Biochemist: The target is the putative Se/S carrier protein-like domain-containing protein: MLLLTFNHSHDAMHAETVIDRHSIKGRLIPTPERISAQCGLTLKLPEADIETIQQLMQAESIQPSGYYGVDNSGTYTTLSES

The starting minibinder is: SNSSKYPSAEEIKEFYKKWIRDAHELAEEDGMSEAERQRNLRALRPIYRRLLREARAREAAAQ

Here is the predicted structure of the unmutated complex.
């Protein structure tokens, strides 16, 4: 499972539109407190790989603030941060 | 570019309807508890209200 964080909610909504246009399963959730105490939106992608998503975001000029992996035990792994 | 980067008030309302629908559908698929679903819905509402207020302000300033 892949999570994308954003500094601005408008970028999160743009990213949701992009993944939906490409038929990628995903949804916006409130940012988990373990990642940030700030109230914000996070894109949750249950089946996407980070390389595919990074290419899509770059193609759309969307710059997520962070990429996180979450395993079956709920352990968060920082994959990339801006 | 300009205002095309930011969603309109109408689009924000459609996003919020989608987020509510997704919270019901994806929670069932992900095995999300009712408590977790309700926590997410409660957190989304103030985010939505802020985004809608900001969009309305942008549209008023552009008129």
């Amino acid at each position: 499972m892949l999570l994308l964080t954003f500094n601005h909610s408008h970028d999160a909504m743009h990213a949701e539109t992009v993944i939906d246009r490409h038929s990628i399963k995903g949804r916006l959730i409130p940012t988990p407190e373990r990642i940030s105490a700030q109230c914000g939106l996070t894109l949750k992608l249950p089946e996407a790989d980070i390389e595919t998503i990074q290419q899509l975001m770059q193609a759309e000029s969307i710059q997520p603030s962070g990429y996180y992996g979450v395993d079956n035990s709920g352990t968060y792994t920082t994959l990339s941060e801006s | 570019s300009n205002s095309s980067k930011y969603p309109s008030a109408e689009e924000i309302k459609e996003f919020y309807k989608k987020w509510i629908r997704d919270a019901h559908e994806l929670a069932e698929e992900d095995g999300m508890s009712e408590a977790e679903r309700q926590r997410n819905l409660r957190a989304l509402r103030p985010i939505y209200r802020r985004l809608l207020r900001e969009a309305r302000a942008r549209e008023a300033a552009a008129q």

Structural biologist: Every structure we discuss, and every gain, loss or lack of effect, is computed rather than measured.

Biochemist: The first change is L44N, in the binder's second helix, where Leu44 rests on the target's Pro30. What happens?

Structural biologist: The variant is predicted to bind far worse, and it has no reliable placement on the target. Polar asparagine is probably a poor partner for the nonpolar proline ring.

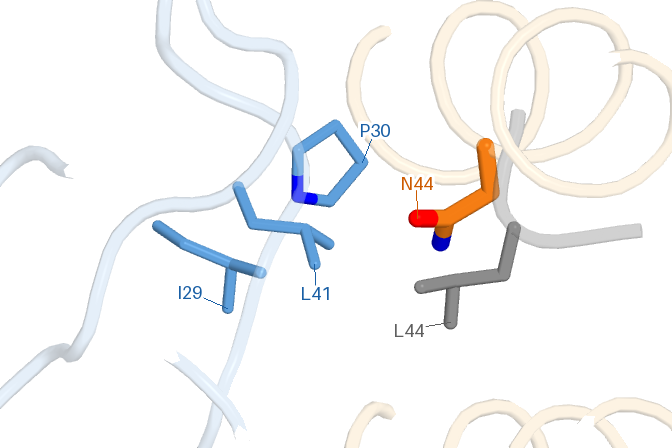
L44N is shown with the old side chain in gray, the new one in orange, and target Ile29, Pro30 and Leu41 in blue. Here and below, any dashes link polar atoms that lie close in one sampled model; the text counts only contacts that most of the models share.

Biochemist: What about R50W? Arg50, in the same helix, only grazes the target's Ser9.

Structural biologist: That is predicted to impair binding severely. The bulky ring may not fit there, but the complex is too uncertain to tell.

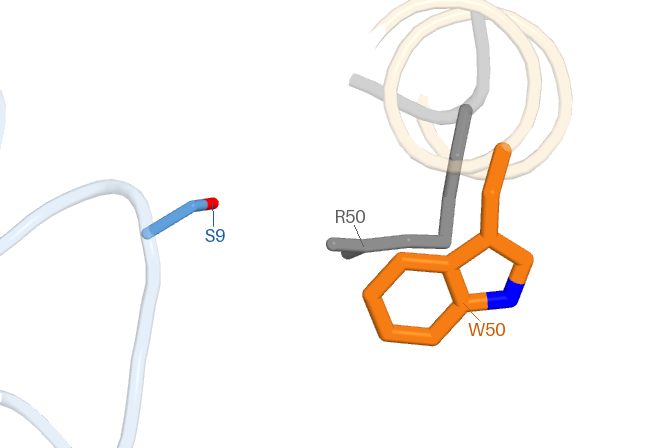
R50W is shown beside target Ser9.

Biochemist: Suppose R50W comes with D30E. Asp30, in the binder's first helix, forms a salt bridge with target Lys44.

Structural biologist: The pair is predicted to bind far worse than the start, with no dependable arrangement. R50W does that alone, so we learn little about D30E.

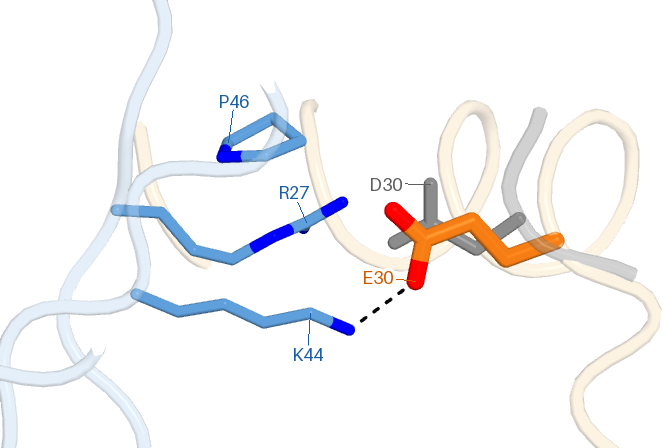
D30E is shown with target Arg27, Lys44 and Pro46.

Biochemist: And F15I? The binder's Phe15 lies against Met13 on a target helix.

Structural biologist: It is predicted to bind worse, and its position becomes uncertain. Shorter, branched isoleucine may cover the methionine less well than a flat ring does.

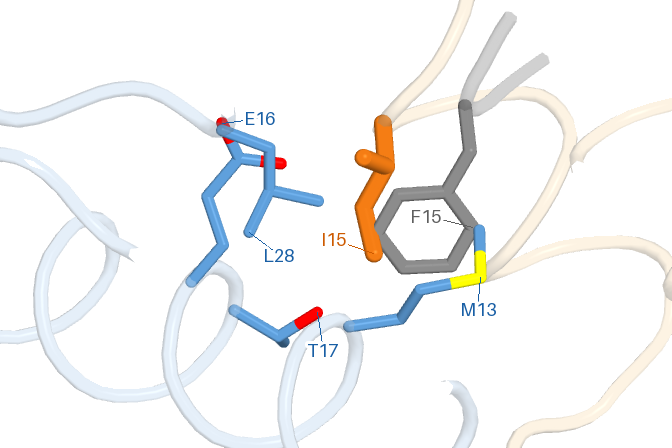
F15I is shown among target Met13, Glu16, Thr17 and Leu28.

Biochemist: Next come P7V, I47F and L51N. In the binder, loop residue Pro7 touches target His10 and Met13, Ile47 meets target Cys39, Gly40 and Leu41, and Leu51 meets target Ser9.

Structural biologist: Together they are predicted to impair binding greatly, leaving no trustworthy complex. A looser loop, crowding or lost nonpolar contact could each contribute.

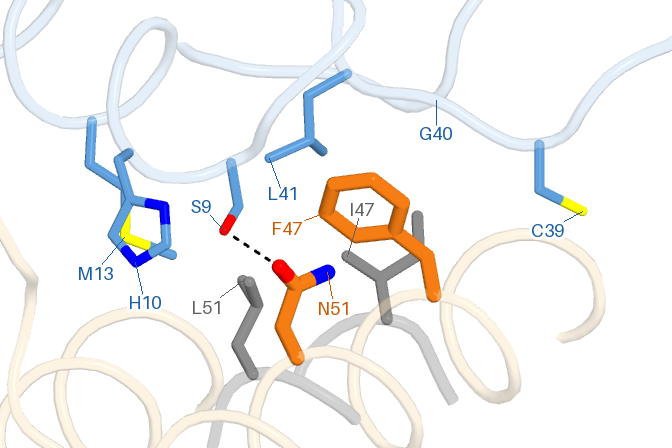
I47F and L51N are shown with target residues including Ser9, Cys39, Gly40 and Leu41.

Biochemist: How about Y6N with L51F? The binder's Tyr6 leans on target His10, and its Leu51 on target Ser9.

Structural biologist: This variant is predicted to bind worse and cannot be placed with confidence. Losing the tyrosine ring or enlarging position 51 might be responsible.

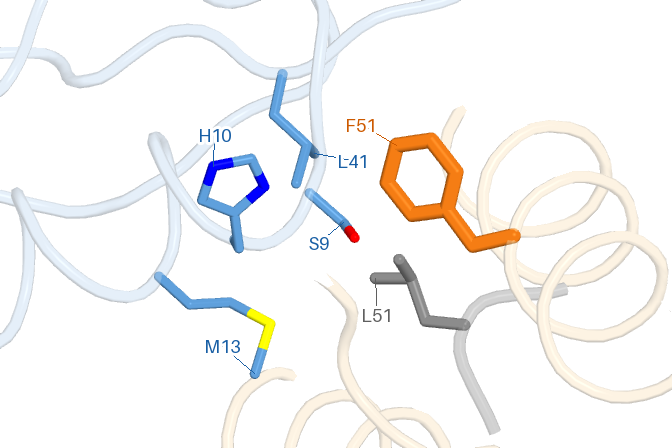
L51F is shown near target Ser9, His10, Met13 and Leu41.

Biochemist: What does P46A do? Pro46, in the binder's second helix, makes no lasting target contact.

Structural biologist: It is predicted to improve binding, making this the best design so far. Alanine makes no lasting contact either. It may steady the helix by supplying the backbone hydrogen bond that proline cannot donate.

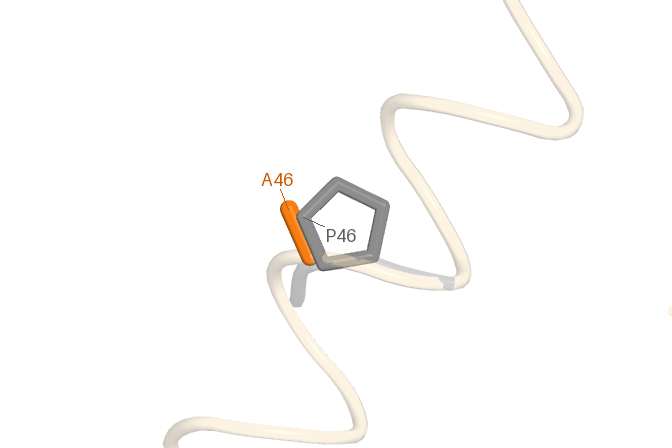
P46A is shown with no target residue close enough to draw.

Biochemist: Keeping that, consider D22Y. The binder's Asp22 rests against target Arg27, close to the like charge of target Glu16.

Structural biologist: The variant is predicted to bind worse. Tyrosine still touches that arginine, and binder Pro7 gains contact with target His10, but binder Trp19 loses its hydrogen bond to target Glu16. That loss may outweigh any relief from repulsion.

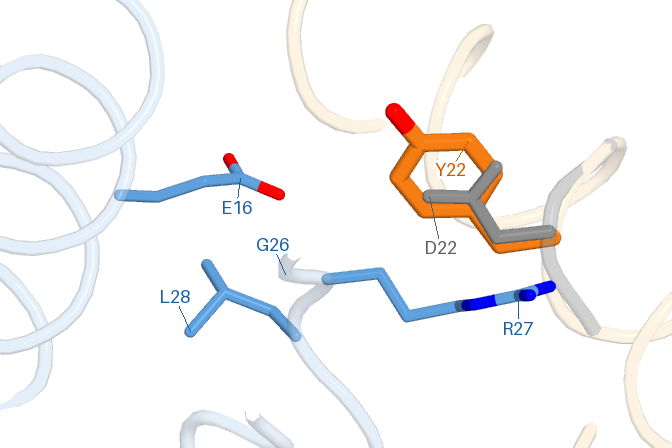
D22Y is shown with target Glu16, Gly26, Arg27 and Leu28.

Biochemist: What about L26E with L44W? The binder's Leu26 touches target Arg27 and Lys44, while its Leu44 sits on target Pro30.

Structural biologist: These are predicted to improve binding, and both are carried forward. Glu26 forms a salt bridge with target Lys44, and Trp44 spreads across target Leu28, Ile29, Pro30 and Leu41, although binder Glu25 and Glu29 lose their bridges to target Arg27. Charge pairing and broader nonpolar coverage are both plausible causes.

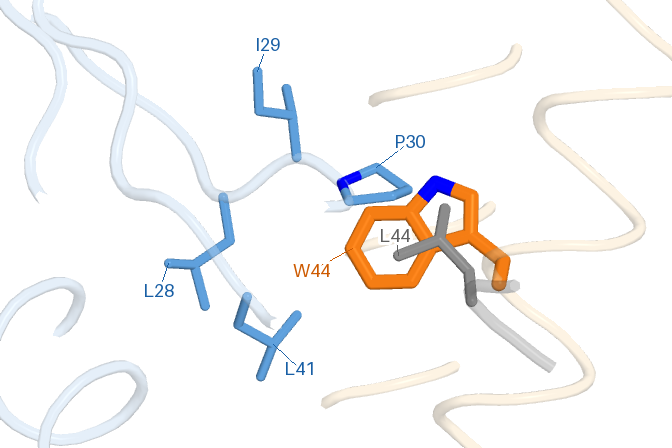
L44W is shown with target Leu28, Ile29, Pro30 and Leu41.

Biochemist: Then I47M? The binder's Ile47 now contacts target Pro30, Cys39 and Leu41.

Structural biologist: With methionine, the design is predicted to bind far worse and has no reliable bound position. This spot may need isoleucine's compact, branched shape as well as its greasiness.

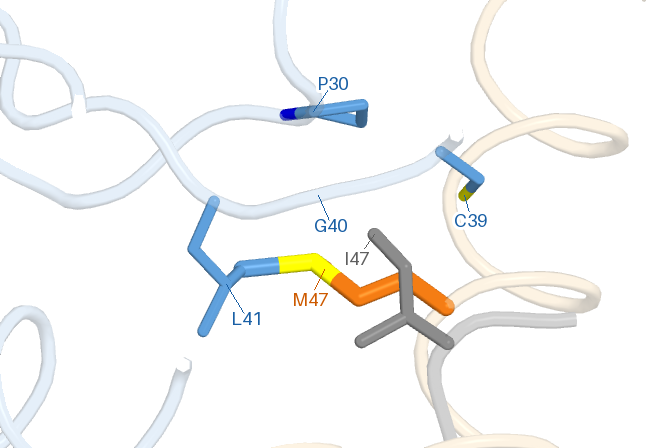
I47M is shown among target Pro30, Cys39, Gly40 and Leu41.

Biochemist: Take K18A and R50K. Binder Lys18 makes a salt bridge with target Glu16, and binder Arg50 hydrogen-bonds to the backbone of target Cys39.

Structural biologist: The combination is predicted to impair binding. Alanine gives up the bridge, and Lys50 only brushes the cysteine. Either lost interaction could account for it.

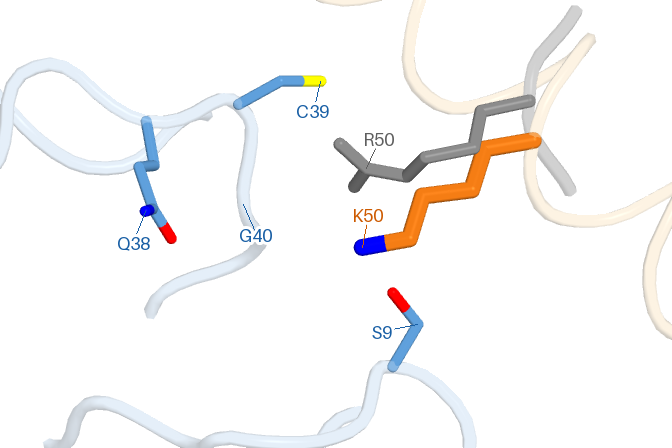
R50K is shown near target Ser9, Gln38, Cys39 and Gly40.

Biochemist: And E10A with A35G, one in each binder helix? Neither original residue keeps contact with the target.

Structural biologist: Predicted binding is about the same, so neither is adopted. The replacements also stay out of the interface.

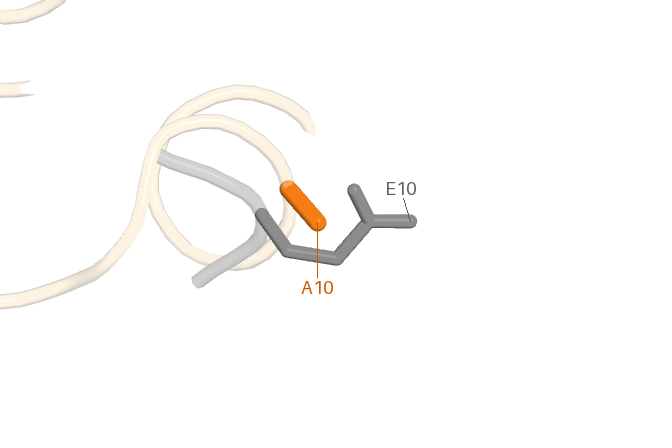
E10A is shown with no target residue in drawing range.

Biochemist: What of E28D, D30E and N40L? The binder's Glu28 and Asp30 have no persistent contact at this stage, and its Asn40 just skims target Pro30.

Structural biologist: This variant is predicted to bind far better and becomes the best design so far. Glu30 forms a salt bridge with target Lys44, Leu40 settles on target Pro30, and binder Glu25 and Glu29 regain their bridges to target Arg27. Asp28 stays out of contact. Longer acidic reach and added nonpolar packing may both help, but no change can be credited alone.

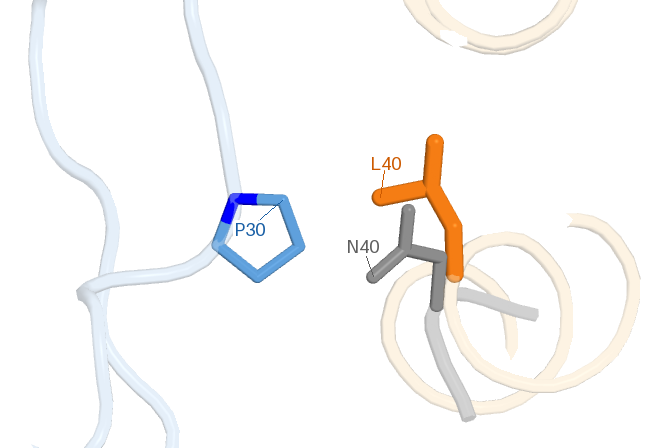
N40L is shown beside target Pro30.

Biochemist: From there, what does R49L do? Arg49, in the binder's second helix, has no regular target partner.

Structural biologist: It is predicted to leave binding essentially unchanged and is not kept. Leucine finds no partner either, and binder Glu26 loses its packing against target Lys44 at no evident cost.

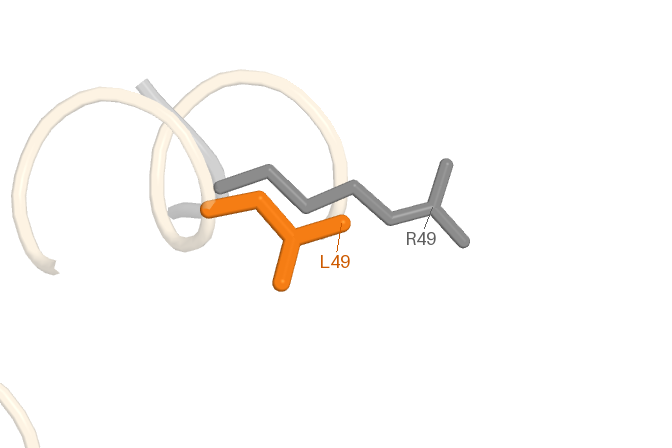
R49L is shown with no target residue near enough to include.

Biochemist: And E10A together with R49L, both at binder positions outside the interface?

Structural biologist: The variant is predicted to bind about equally well, so the best design so far stands. Neither new residue engages the target, though binder Phe15 picks up contact with target Glu16.

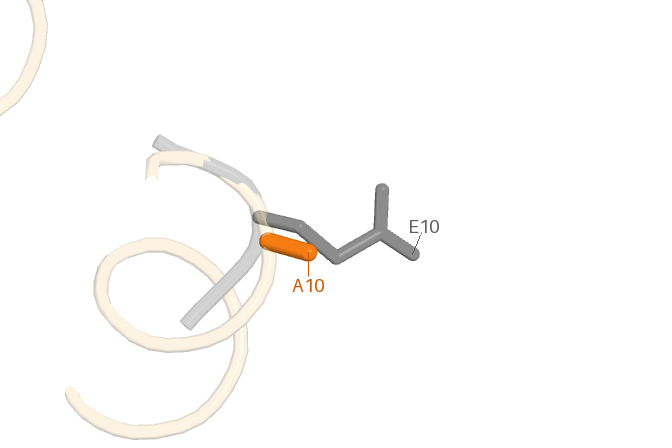
E10A is shown without target residues, as none lies close enough.

Biochemist: Consider D28E, W44L and A46P. Of these binder residues only Trp44 holds contact, with target Leu28, Ile29, Pro30 and Leu41.

Structural biologist: Restoring these starting residues is predicted to impair binding sharply, and the complex becomes uncertain. Reduced coverage at 44 and a proline back in the helix are likely contributors, though their effects are not separated here.

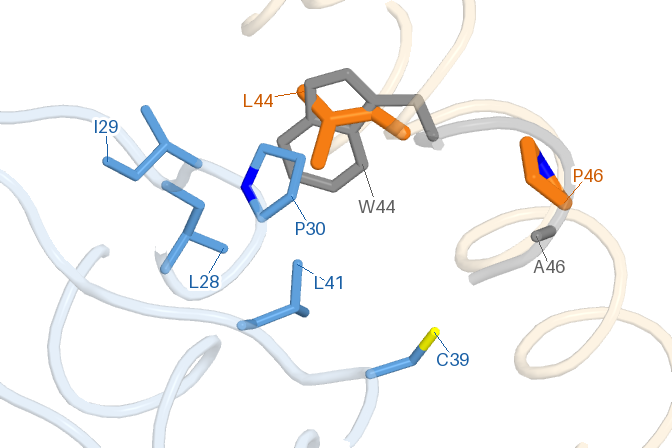
W44L and A46P are shown with target Leu28, Ile29, Pro30, Cys39 and Leu41.

Biochemist: What about E10A alone? The binder's Glu10 still lacks a steady contact.

Structural biologist: No real difference in binding is predicted, probably because alanine lacks one too. Glutamate stays.

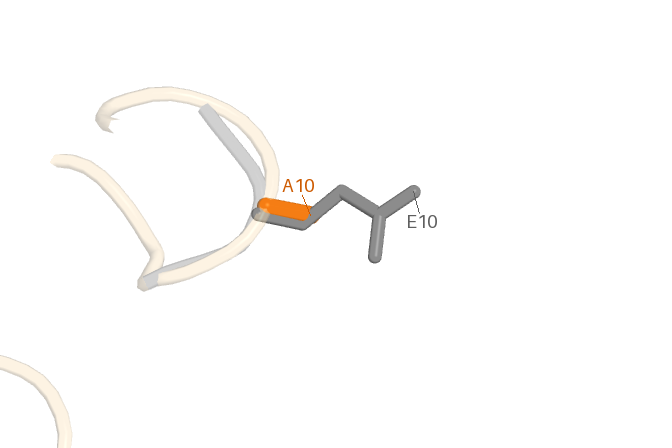
E10A is shown with no target residue close enough to appear.

Biochemist: How do F15I, D22S and E26T fare? Binder Phe15 touches target Met13, binder Asp22 touches target Arg27 near Glu16, and binder Glu26 forms salt bridges with target Arg27 and Lys44.

Structural biologist: The variant is predicted to bind far worse, with no credible placement. F15I is unfavorable alone in the starting design, and removing acids beside the target's basic residues may add to the damage.

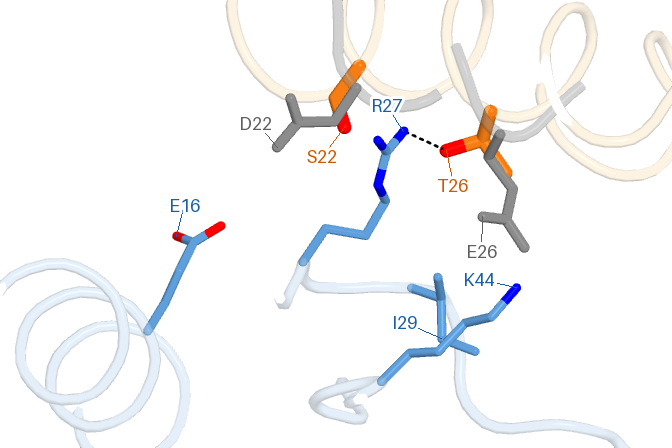
E26T and D22S are shown with target Glu16, Arg27, Ile29 and Lys44.

Biochemist: Which design is best overall?

Structural biologist: The one carrying L26E, E28D, D30E, N40L, L44W and P46A, which is predicted to bind far better than the start, with a confidently modelled interface: SNSSKYPSAEEIKEFYKKWIRDAHEEADEEGMSEAERQRLLRAWRAIYRRLLREARAREAAAQ

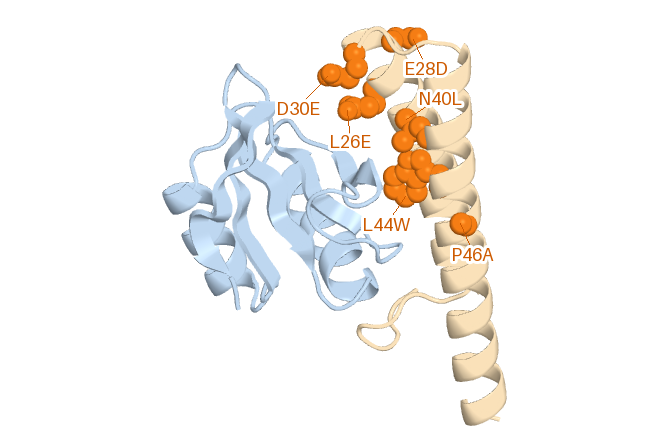
The final complex is shown with the target pale blue, the binder pale orange, and side chains that differ from the start as orange spheres.

Biochemist: So what does this target want from a binder?

Structural biologist: The predictions favor nonpolar cover around the target's Pro30 and Leu41, supplied by the binder's second helix through Leu40, a broad Trp44 and a branched Ile47. Nearby, binder Arg50 hydrogen-bonds to the target backbone. Along the first helix, they favor glutamates at 25, 26, 29 and 30 facing target Arg27 and Lys44, the aromatic rings of Phe15 and Trp19 on target Met13, and Lys18 and Trp19 as polar partners for target Glu16.

In the binder, they argue against proline at 46, asparagine at 44, methionine at 47, isoleucine at 15, tyrosine at 22 and tryptophan at 50. The changes tried at 10, 35 and 49, outside the interface, make little predicted difference.